# An antibody Fv against a cupin domain

The target was a cupin domain from Actinomycetes: MTPMDPVTRELLLTAPVEPLTVDRIEVRRITMAPGTAPGAHTHNGPVVGTVLEGSVLVQVGDEEPRILRAGDPFYEPADVPVPHFDALEDGVVFLACFPLPPGQDAELTMLP

The starting Fv, with each chain numbered sequentially, was: VH: EVTLKESGPALVKPTQTLTLTCTFSGFSLSTKGMFVGWIRQPPGKALEWLANIWRNDVEFYNPSLKNRLTISKDTSKNQVVLTMTNMDPVDTATYYCARGYKMVFDVWGQGTMVTVSS VL: DIQMTQSPSSLSASVGDRVTITCLASEDISNYLAWYQQKPGKAPKLLIYAADKLQSGVPSRFSGSGSGTDYTLTISSLQPEDFATYYCQQNLGILWTFGGGTKVEIK

Computed backbone of the complex, before any changes:
Amino acid sequence: MTPMDPVTRELLLTAPVEPLTVDRIEVRRITMAPGTAPGAHTHNGPVVGTVLEGSVLVQVGDEEPRILRAGDPFYEPADVPVPHFDALEDGVVFLACFPLPPGQDAELTMLP
Amino acid sequence: EVTLKESGPALVKPTQTLTLTCTFSGFSLSTKGMFVGWIRQPPGKALEWLANIWRNDVEFYNPSLKNRLTISKDTSKNQVVLTMTNMDPVDTATYYCARGYKMVFDVWGQGTMVTVSS
Amino acid sequence: DIQMTQSPSSLSASVGDRVTITCLASEDISNYLAWYQQKPGKAPKLLIYAADKLQSGVPSRFSGSGSGTDYTLTISSLQPEDFATYYCQQNLGILWTFGGGTKVEIK
């Protein structure tokens, strides 16, 4: 067996984004109780994150739905509907990173 | 050419379990975003969605029927199977399987009529 | 659950007429809507996806429009082969629902 390198790196996600000017990145830890299904929404900017604990059903745009668990990354493009971000039976805790342009706050818009 | 064909019993007695097989060709359920769903149509009535299974094994069921339905796949045989327990005469319908891509059913099987009676 | 109310339930029209069929969703479905055509004794056929995008092989006389809760299928010049029942279907959520159908009869 070959010796392990002291540092290993694995690419988990490449998020294609349109160029934007960013002067800050907000990082939030978000906790959703078991069974929380907030409804379809959009973000006014790209959102990248990872699940810390529990599990969540995620569907972005017209892509296949996925169940994410601890260590799984996700990407929500700006202005693309997210029909599902639903905490499953264990709930979910996740980090969400919001790259933000000057003067813009992270906004989530519920689809009525 | 993409085709799907439903197979199973034409007659089922009340309380029995229905097992339907969708055999398809011309596509693989290993393609990202691909899914197979089941839809039924009682005689003279509207379409009713039953269940979907995606290539990544995510399964969704009509909530009014969830405790009666099981959907599964065998990718090596190009098959998707629907099982519906405790059949009742109100479940008499034509049952369709359909290929889905990007959240729509773009190719349908011809359907199979299932009658539930004594 | 997102309910789909489709109207009219039936209509009769002459060849060459413009025909309009409406679906009303109980909540905003953000163009997550498809239209299907079903001829008697046949399986449904996809016509329109994403509210306004024409499926390959579908004649250009068919079009979809609308947004939010209100969606419309239009047949610009009705042909004899358009005798069928038309269904809308929302696909925003994982619980998918069809409209009740609109039967189009040719005079």

Every binding outcome here was computed from a predicted structure, and nothing was measured.

## CDR-H2 and CDR-L1

The first variant changed heavy phenylalanine 60 to isoleucine and ranked level with its parent, the starting design. Either side chain at this CDR-H2 position lay against target Leu57 and Pro65, suggesting that the ring was dispensable. Heavy Lys32 gained contact with target Glu64 while the light chain lost some contacts. The mutation was set aside.

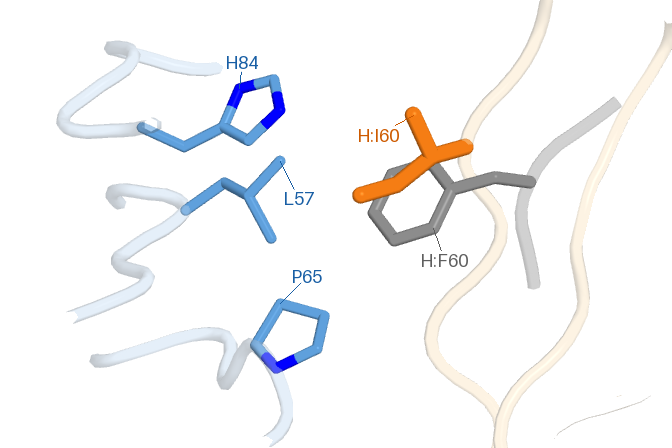
Heavy phenylalanine 60 (gray, old) to isoleucine (orange, new), with target Leu57, Pro65 and His84 in blue. These views use one predicted model apiece and draw its polar contacts as dashes; only those that persist from model to model count as bonds in the text.

Heavy arginine 55 to isoleucine, together with light tyrosine 32 to lysine, ranked far worse. In the parent, heavy Arg55 of CDR-H2 formed a salt bridge with target Glu64. Light Tyr32 of CDR-L1 hydrogen-bonded to the backbone of target Gly61 and rested on Gly61, Pro81 and Pro83. The variant could not be placed reliably on the target, and either mutation might have been responsible.

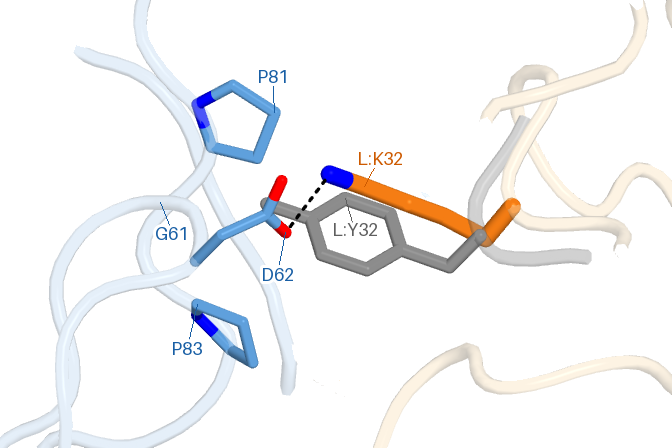
Light tyrosine 32 to lysine, with target Gly61, Asp62, Pro81 and Pro83.

Changing only light tyrosine 32 to glutamine also scored far below the parent. No dependable binding mode emerged. Glutamine can make hydrogen bonds, but it lacks the flat aromatic face that probably suited the target's glycine and prolines.

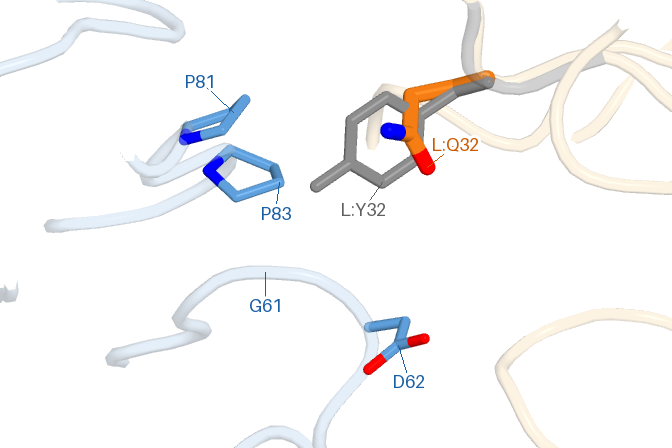
Light tyrosine 32 to glutamine, overlaid on the parent's pose, with target Gly61, Asp62, Pro81 and Pro83.

Heavy tryptophan 54 to isoleucine brought a large predicted loss. The indole in CDR-H2 had covered Glu64 and Pro65 in a target loop, and without it the docking became uncertain. A small branched side chain presumably could not replace that broad surface.

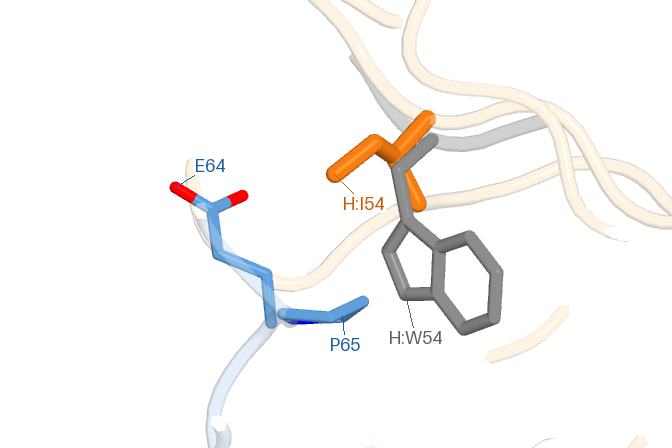
Heavy tryptophan 54 to isoleucine, overlaid on the parent's pose, with target Glu64 and Pro65.

Mutating heavy arginine 55 to histidine was expected to reduce affinity sharply. Histidine is shorter and mostly uncharged at neutral pH, so it was unlikely to preserve the salt bridge to target Glu64, although the model was too uncertain to show its contacts.

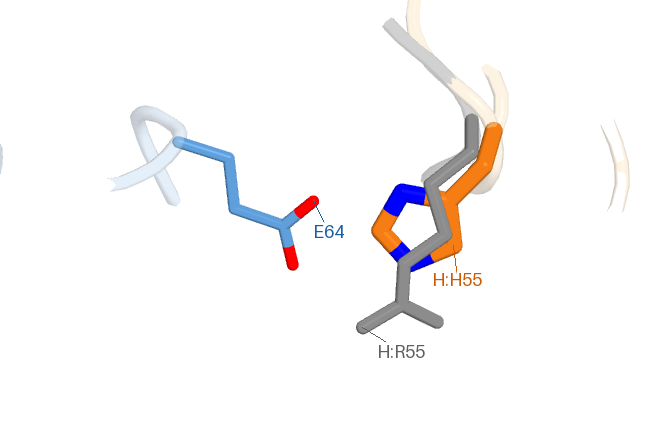
Heavy arginine 55 to histidine, superimposed on the parent's pose beside target Glu64.

Heavy arginine 55 to tyrosine likewise ranked far worse, again without a trustworthy complex. Bulk and a hydroxyl group apparently could not stand in for a positive charge facing target Glu64.

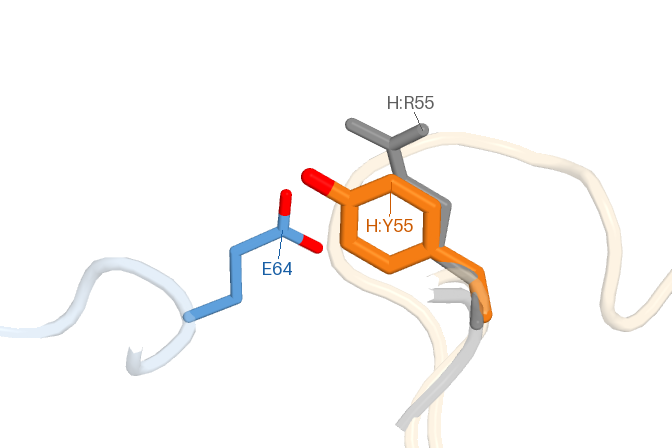
Heavy arginine 55 to tyrosine, superimposed on the parent's pose beside target Glu64.

With light tyrosine 32 to serine, the predicted loss was again large. Serine kept a hydroxyl but gave up the ring and its reach, and the binding mode was left unresolved. Like glutamine, it pointed to the ring as the useful feature. The starting design remained the parent.

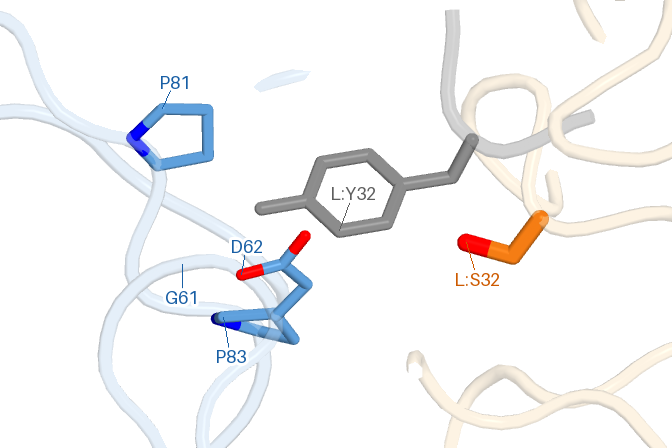
Light tyrosine 32 to serine, with target Gly61, Asp62, Pro81 and Pro83.

## CDR-L3 and the heavy-chain loops

The variant carrying light isoleucine 94 to leucine ranked far better. At this CDR-L3 position, both residues lay against target His84 and hydrogen-bonded to it through their backbone, but leucine also reached target Gln59 and Pro65. Leucine branches one carbon farther from the backbone than its isomer, which probably fitted this surface better. Light Tyr32 gained contact with target Asp62 while losing Pro83 and the hydrogen bond to Gly61. This variant became the parent.

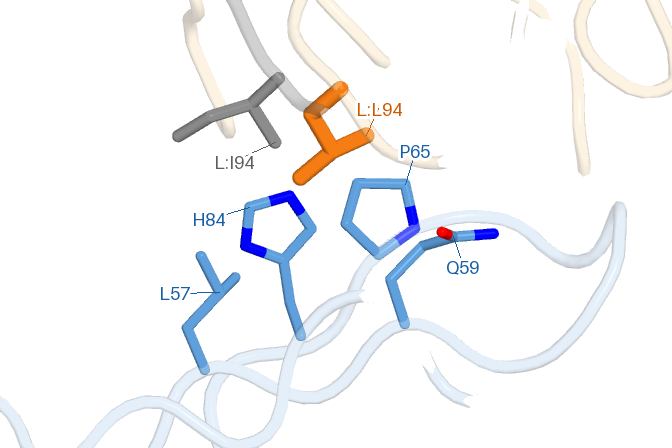
Light isoleucine 94 to leucine, with target Leu57, Gln59, Pro65 and His84.

Light leucine 94 to serine scored far below the new parent. The backbone hydrogen bond to target His84 survived, but this residue's packing against Gln59, Pro65 and His84 vanished. New contacts from heavy Phe60 to target Pro65 and His84 did not compensate, suggesting that light position 94 needed a nonpolar side chain of its own.

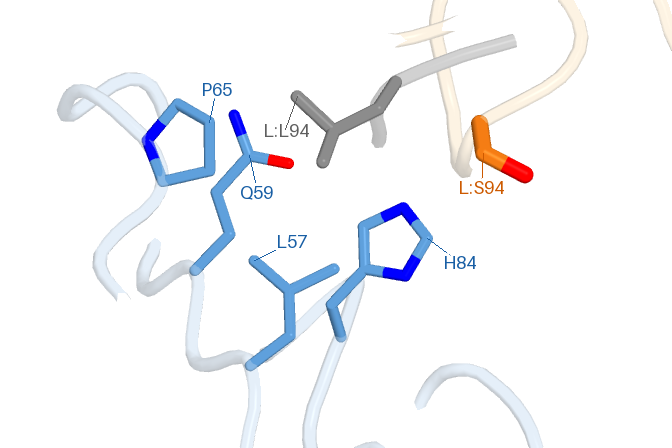
Light leucine 94 to serine, with target Leu57, Gln59, Pro65 and His84.

Pairing heavy lysine 32 to aspartate with light glycine 93 to serine was expected to reduce affinity. Heavy Lys32 in CDR-H1 had only grazed target Glu64, and aspartate put a like charge beside that carboxylate. Light Gly93 had brushed target Gln59, Pro83 and His84, whereas serine brushed only His84. Light Leu94 also lost target Gln59, and heavy Lys102 lost a salt bridge to target Asp62. Repulsion was a plausible cause, but neither mutation was tested alone.

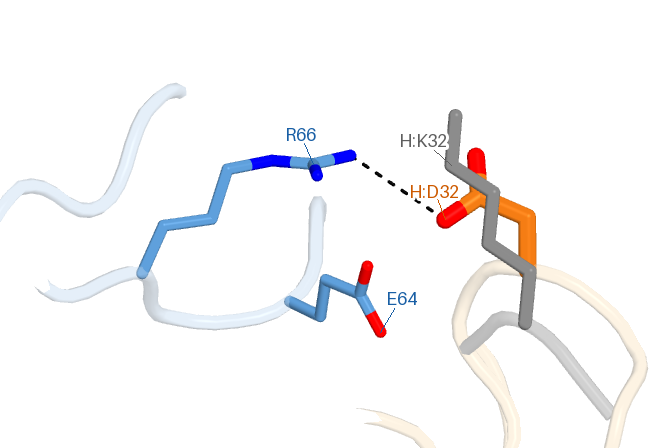
Heavy lysine 32 to aspartate, with target Glu64 and Arg66.

Heavy asparagine 56 to aspartate, combined with light leucine 94 to arginine, ranked worse. In CDR-H2, heavy Asp56 traded a hydrogen bond to the backbone of target Pro65 for one to that of Ile67, and formed a salt bridge with Arg66. Light Arg94 paired with target Asp86 and stayed against His84, but left Gln59 and Pro65. Salt bridges carry a desolvation cost and may not have repaid the lost packing, though the two mutations' effects could not be separated.

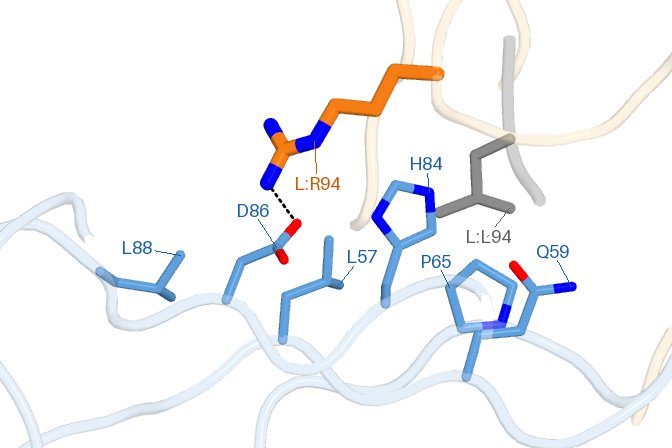
Light leucine 94 to arginine, with target Leu57, Gln59, Pro65, His84, Asp86 and Leu88.

Heavy phenylalanine 60 to isoleucine, now made in the parent carrying light Leu94, gave a predicted gain. The ring had rested on target Leu57, a strand residue that isoleucine only skimmed, so the contacts did not explain the result. The same mutation had been neutral alongside light Ile94, suggesting that its value depended on the residue there. Heavy Ile60 was carried forward.

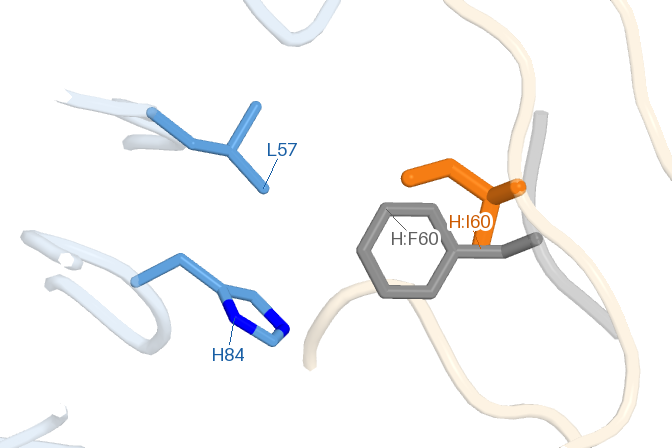
Heavy phenylalanine 60 to isoleucine, with target Leu57 and His84.

## Around the target's acidic loop

A variant with heavy asparagine 56 to arginine and light tyrosine 32 to arginine scored far below the parent. Heavy Asn56 had bonded to the backbone of target Pro65, and light Tyr32 had covered target Gly61, Asp62 and Pro81. Despite adding positive charge opposite an acidic loop, the variant had no reliable docking. Losing the tyrosine could have sufficed, so the effect of heavy Arg56 remained unknown.

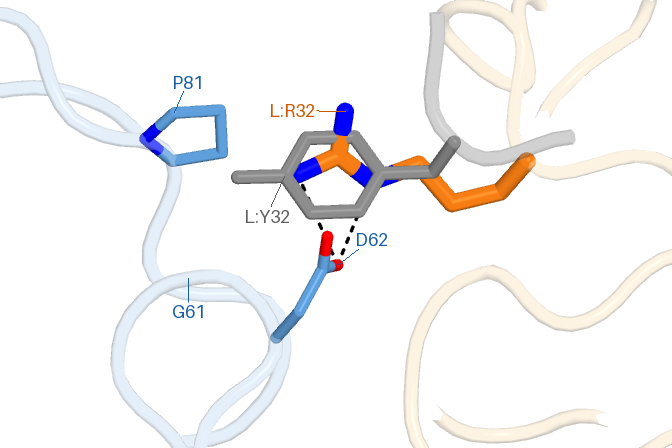
Light tyrosine 32 to arginine, with target Gly61, Asp62 and Pro81.

Light leucine 95 to alanine left the ranking essentially unchanged. Neither residue at this CDR-L3 position made lasting contact with the target. Heavy Ile60 gained packing against target Leu57, Pro65 and His84, while light Leu94 lost target Leu57 and Gln59 and light Tyr32 lost target Asp62. These shifts may have cancelled out, and the parent was kept.

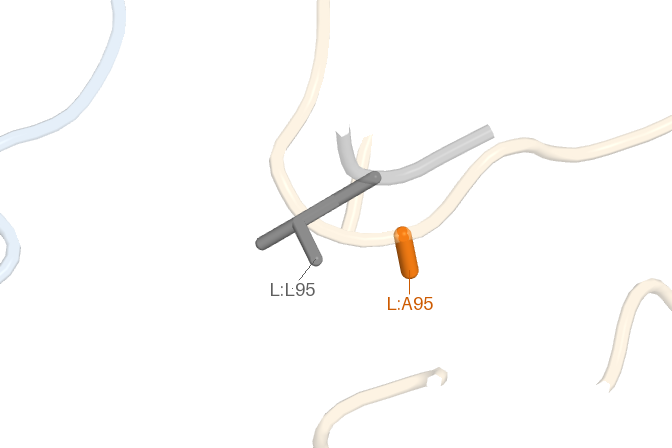
Light leucine 95 to alanine, with the parent overlaid on the variant's pose and no target residue near enough to draw.

Changing heavy tryptophan 54 to tyrosine produced a predicted loss. The smaller ring held target Pro65 but no longer covered Glu64, and a new contact between heavy Val58 and target Ile67 did not make up the difference. The penalty was milder than isoleucine's in the earlier parent, consistent with a need for both aromatic character and size.

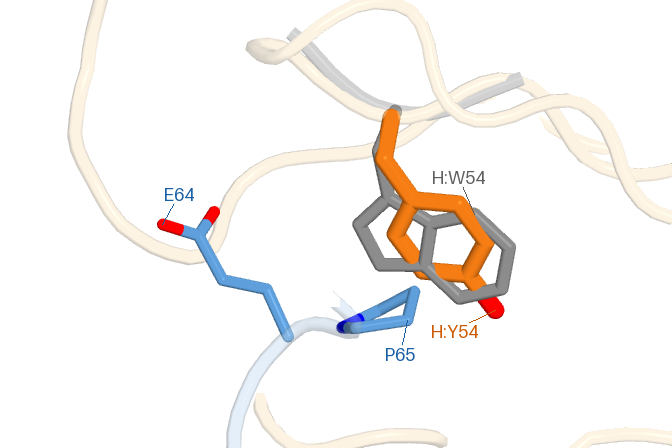
Heavy tryptophan 54 to tyrosine, with target Glu64 and Pro65.

## The light-chain loops

Light leucine 94 to tryptophan ranked far worse. Tryptophan lay against target Leu57 and His84 and hydrogen-bonded to His84 and Asp86, but missed Gln59 and Pro65. Target Asp62 also lost its salt bridge to heavy Lys102 and its contact with light Tyr32. Taken with isoleucine, serine and arginine, this suggested that leucine's shape mattered more than added bulk or polar bonds.

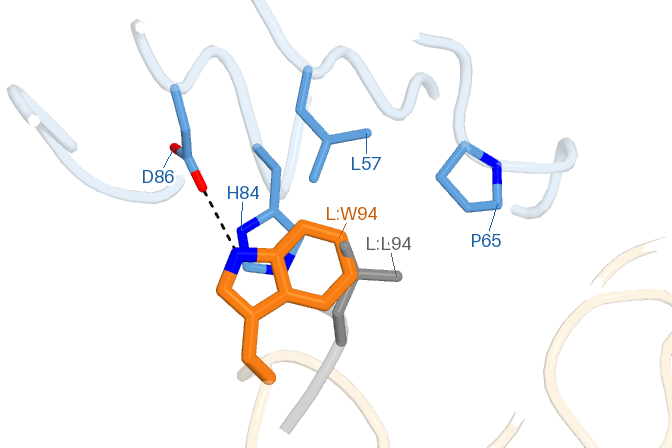
Light leucine 94 to tryptophan, with the parent overlaid on the variant's pose, beside target Leu57, Pro65, His84 and Asp86.

Mutating light leucine 92 to tyrosine was expected to reduce affinity. This CDR-L3 leucine had lain against target Pro81 and Pro83, and tyrosine kept both while adding Ala40. The salt bridge between heavy Lys102 and target Asp62 disappeared, but the local contacts offered no clear reason for the loss. Leucine was retained.

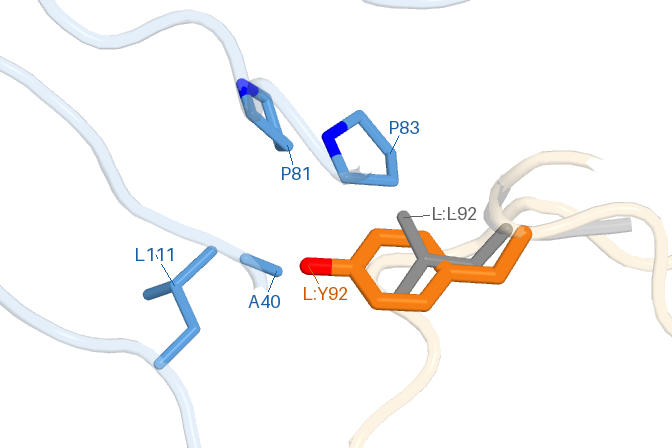
Light leucine 92 to tyrosine, with target Ala40, Pro81, Pro83 and Leu111.

Light glutamate 27 to arginine, together with light aspartate 52 to serine, scored above the parent. Light position 27 in CDR-L1 only grazed target Pro112 before and after, and light position 52 in CDR-L2 made no persistent contact. Direct contacts did not explain the gain, and heavy Lys102 even lost its salt bridge to target Asp62. A less negative Fv may have suited this acidic target, but neither mutation could be credited alone. Both were kept.

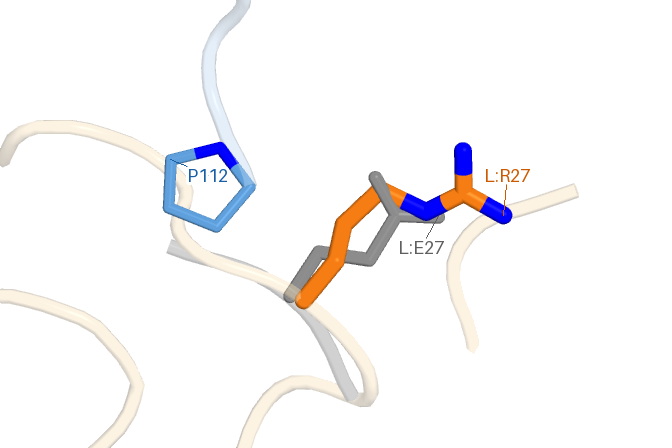
Light glutamate 27 to arginine, with target Pro112.

## The whole interface

The best design combined heavy Ile60 with light Arg27, Ser52 and Leu94. It ranked far better than the start, and its interface was predicted with confidence.

Its sequence was: VH: EVTLKESGPALVKPTQTLTLTCTFSGFSLSTKGMFVGWIRQPPGKALEWLANIWRNDVEIYNPSLKNRLTISKDTSKNQVVLTMTNMDPVDTATYYCARGYKMVFDVWGQGTMVTVSS VL: DIQMTQSPSSLSASVGDRVTITCLASRDISNYLAWYQQKPGKAPKLLIYAASKLQSGVPSRFSGSGSGTDYTLTISSLQPEDFATYYCQQNLGLLWTFGGGTKVEIK

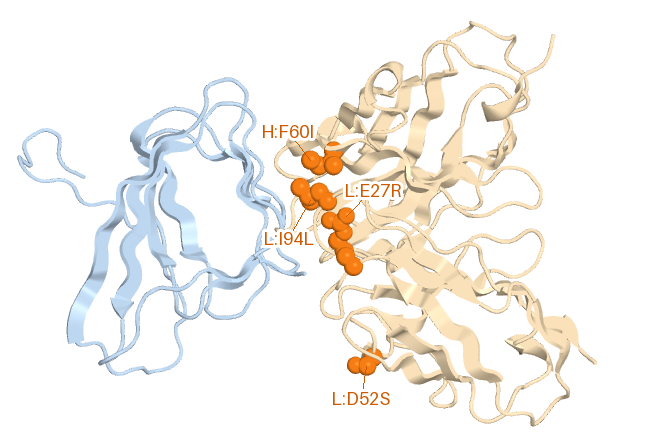
The final complex, with the target pale blue, the Fv pale orange and side chains that differ from the start as orange spheres.

The predictions favored a binder that held the target loop from Gly61 to Pro65 with broad rings and a well-placed charge: tryptophan at heavy 54 over target Glu64 and Pro65, arginine at heavy 55 paired with target Glu64, and tyrosine at light 32 against target Gly61, Asp62 and Pro81. Heavy Gly33, Asn56, Val58, Lys102 and Met103 also met this loop, although none was mutated alone.

On the neighboring target strands, the clearest preference was for leucine at light 94, lying against target Leu57, Gln59 and His84 and reaching the loop at Pro65. With it in place, isoleucine was favored over phenylalanine at heavy 60, and leucine over tyrosine at light 92. Less negative charge at the light chain's periphery may also have helped.

The predictions argued against shrinking heavy Trp54 or light Tyr32, neutralizing heavy Arg55, putting a small polar or very bulky residue at light 94 and, more tentatively, placing an acid beside target Glu64. Variants that gained hydrogen bonds or salt bridges while giving up the fit of light Leu94 ranked worse.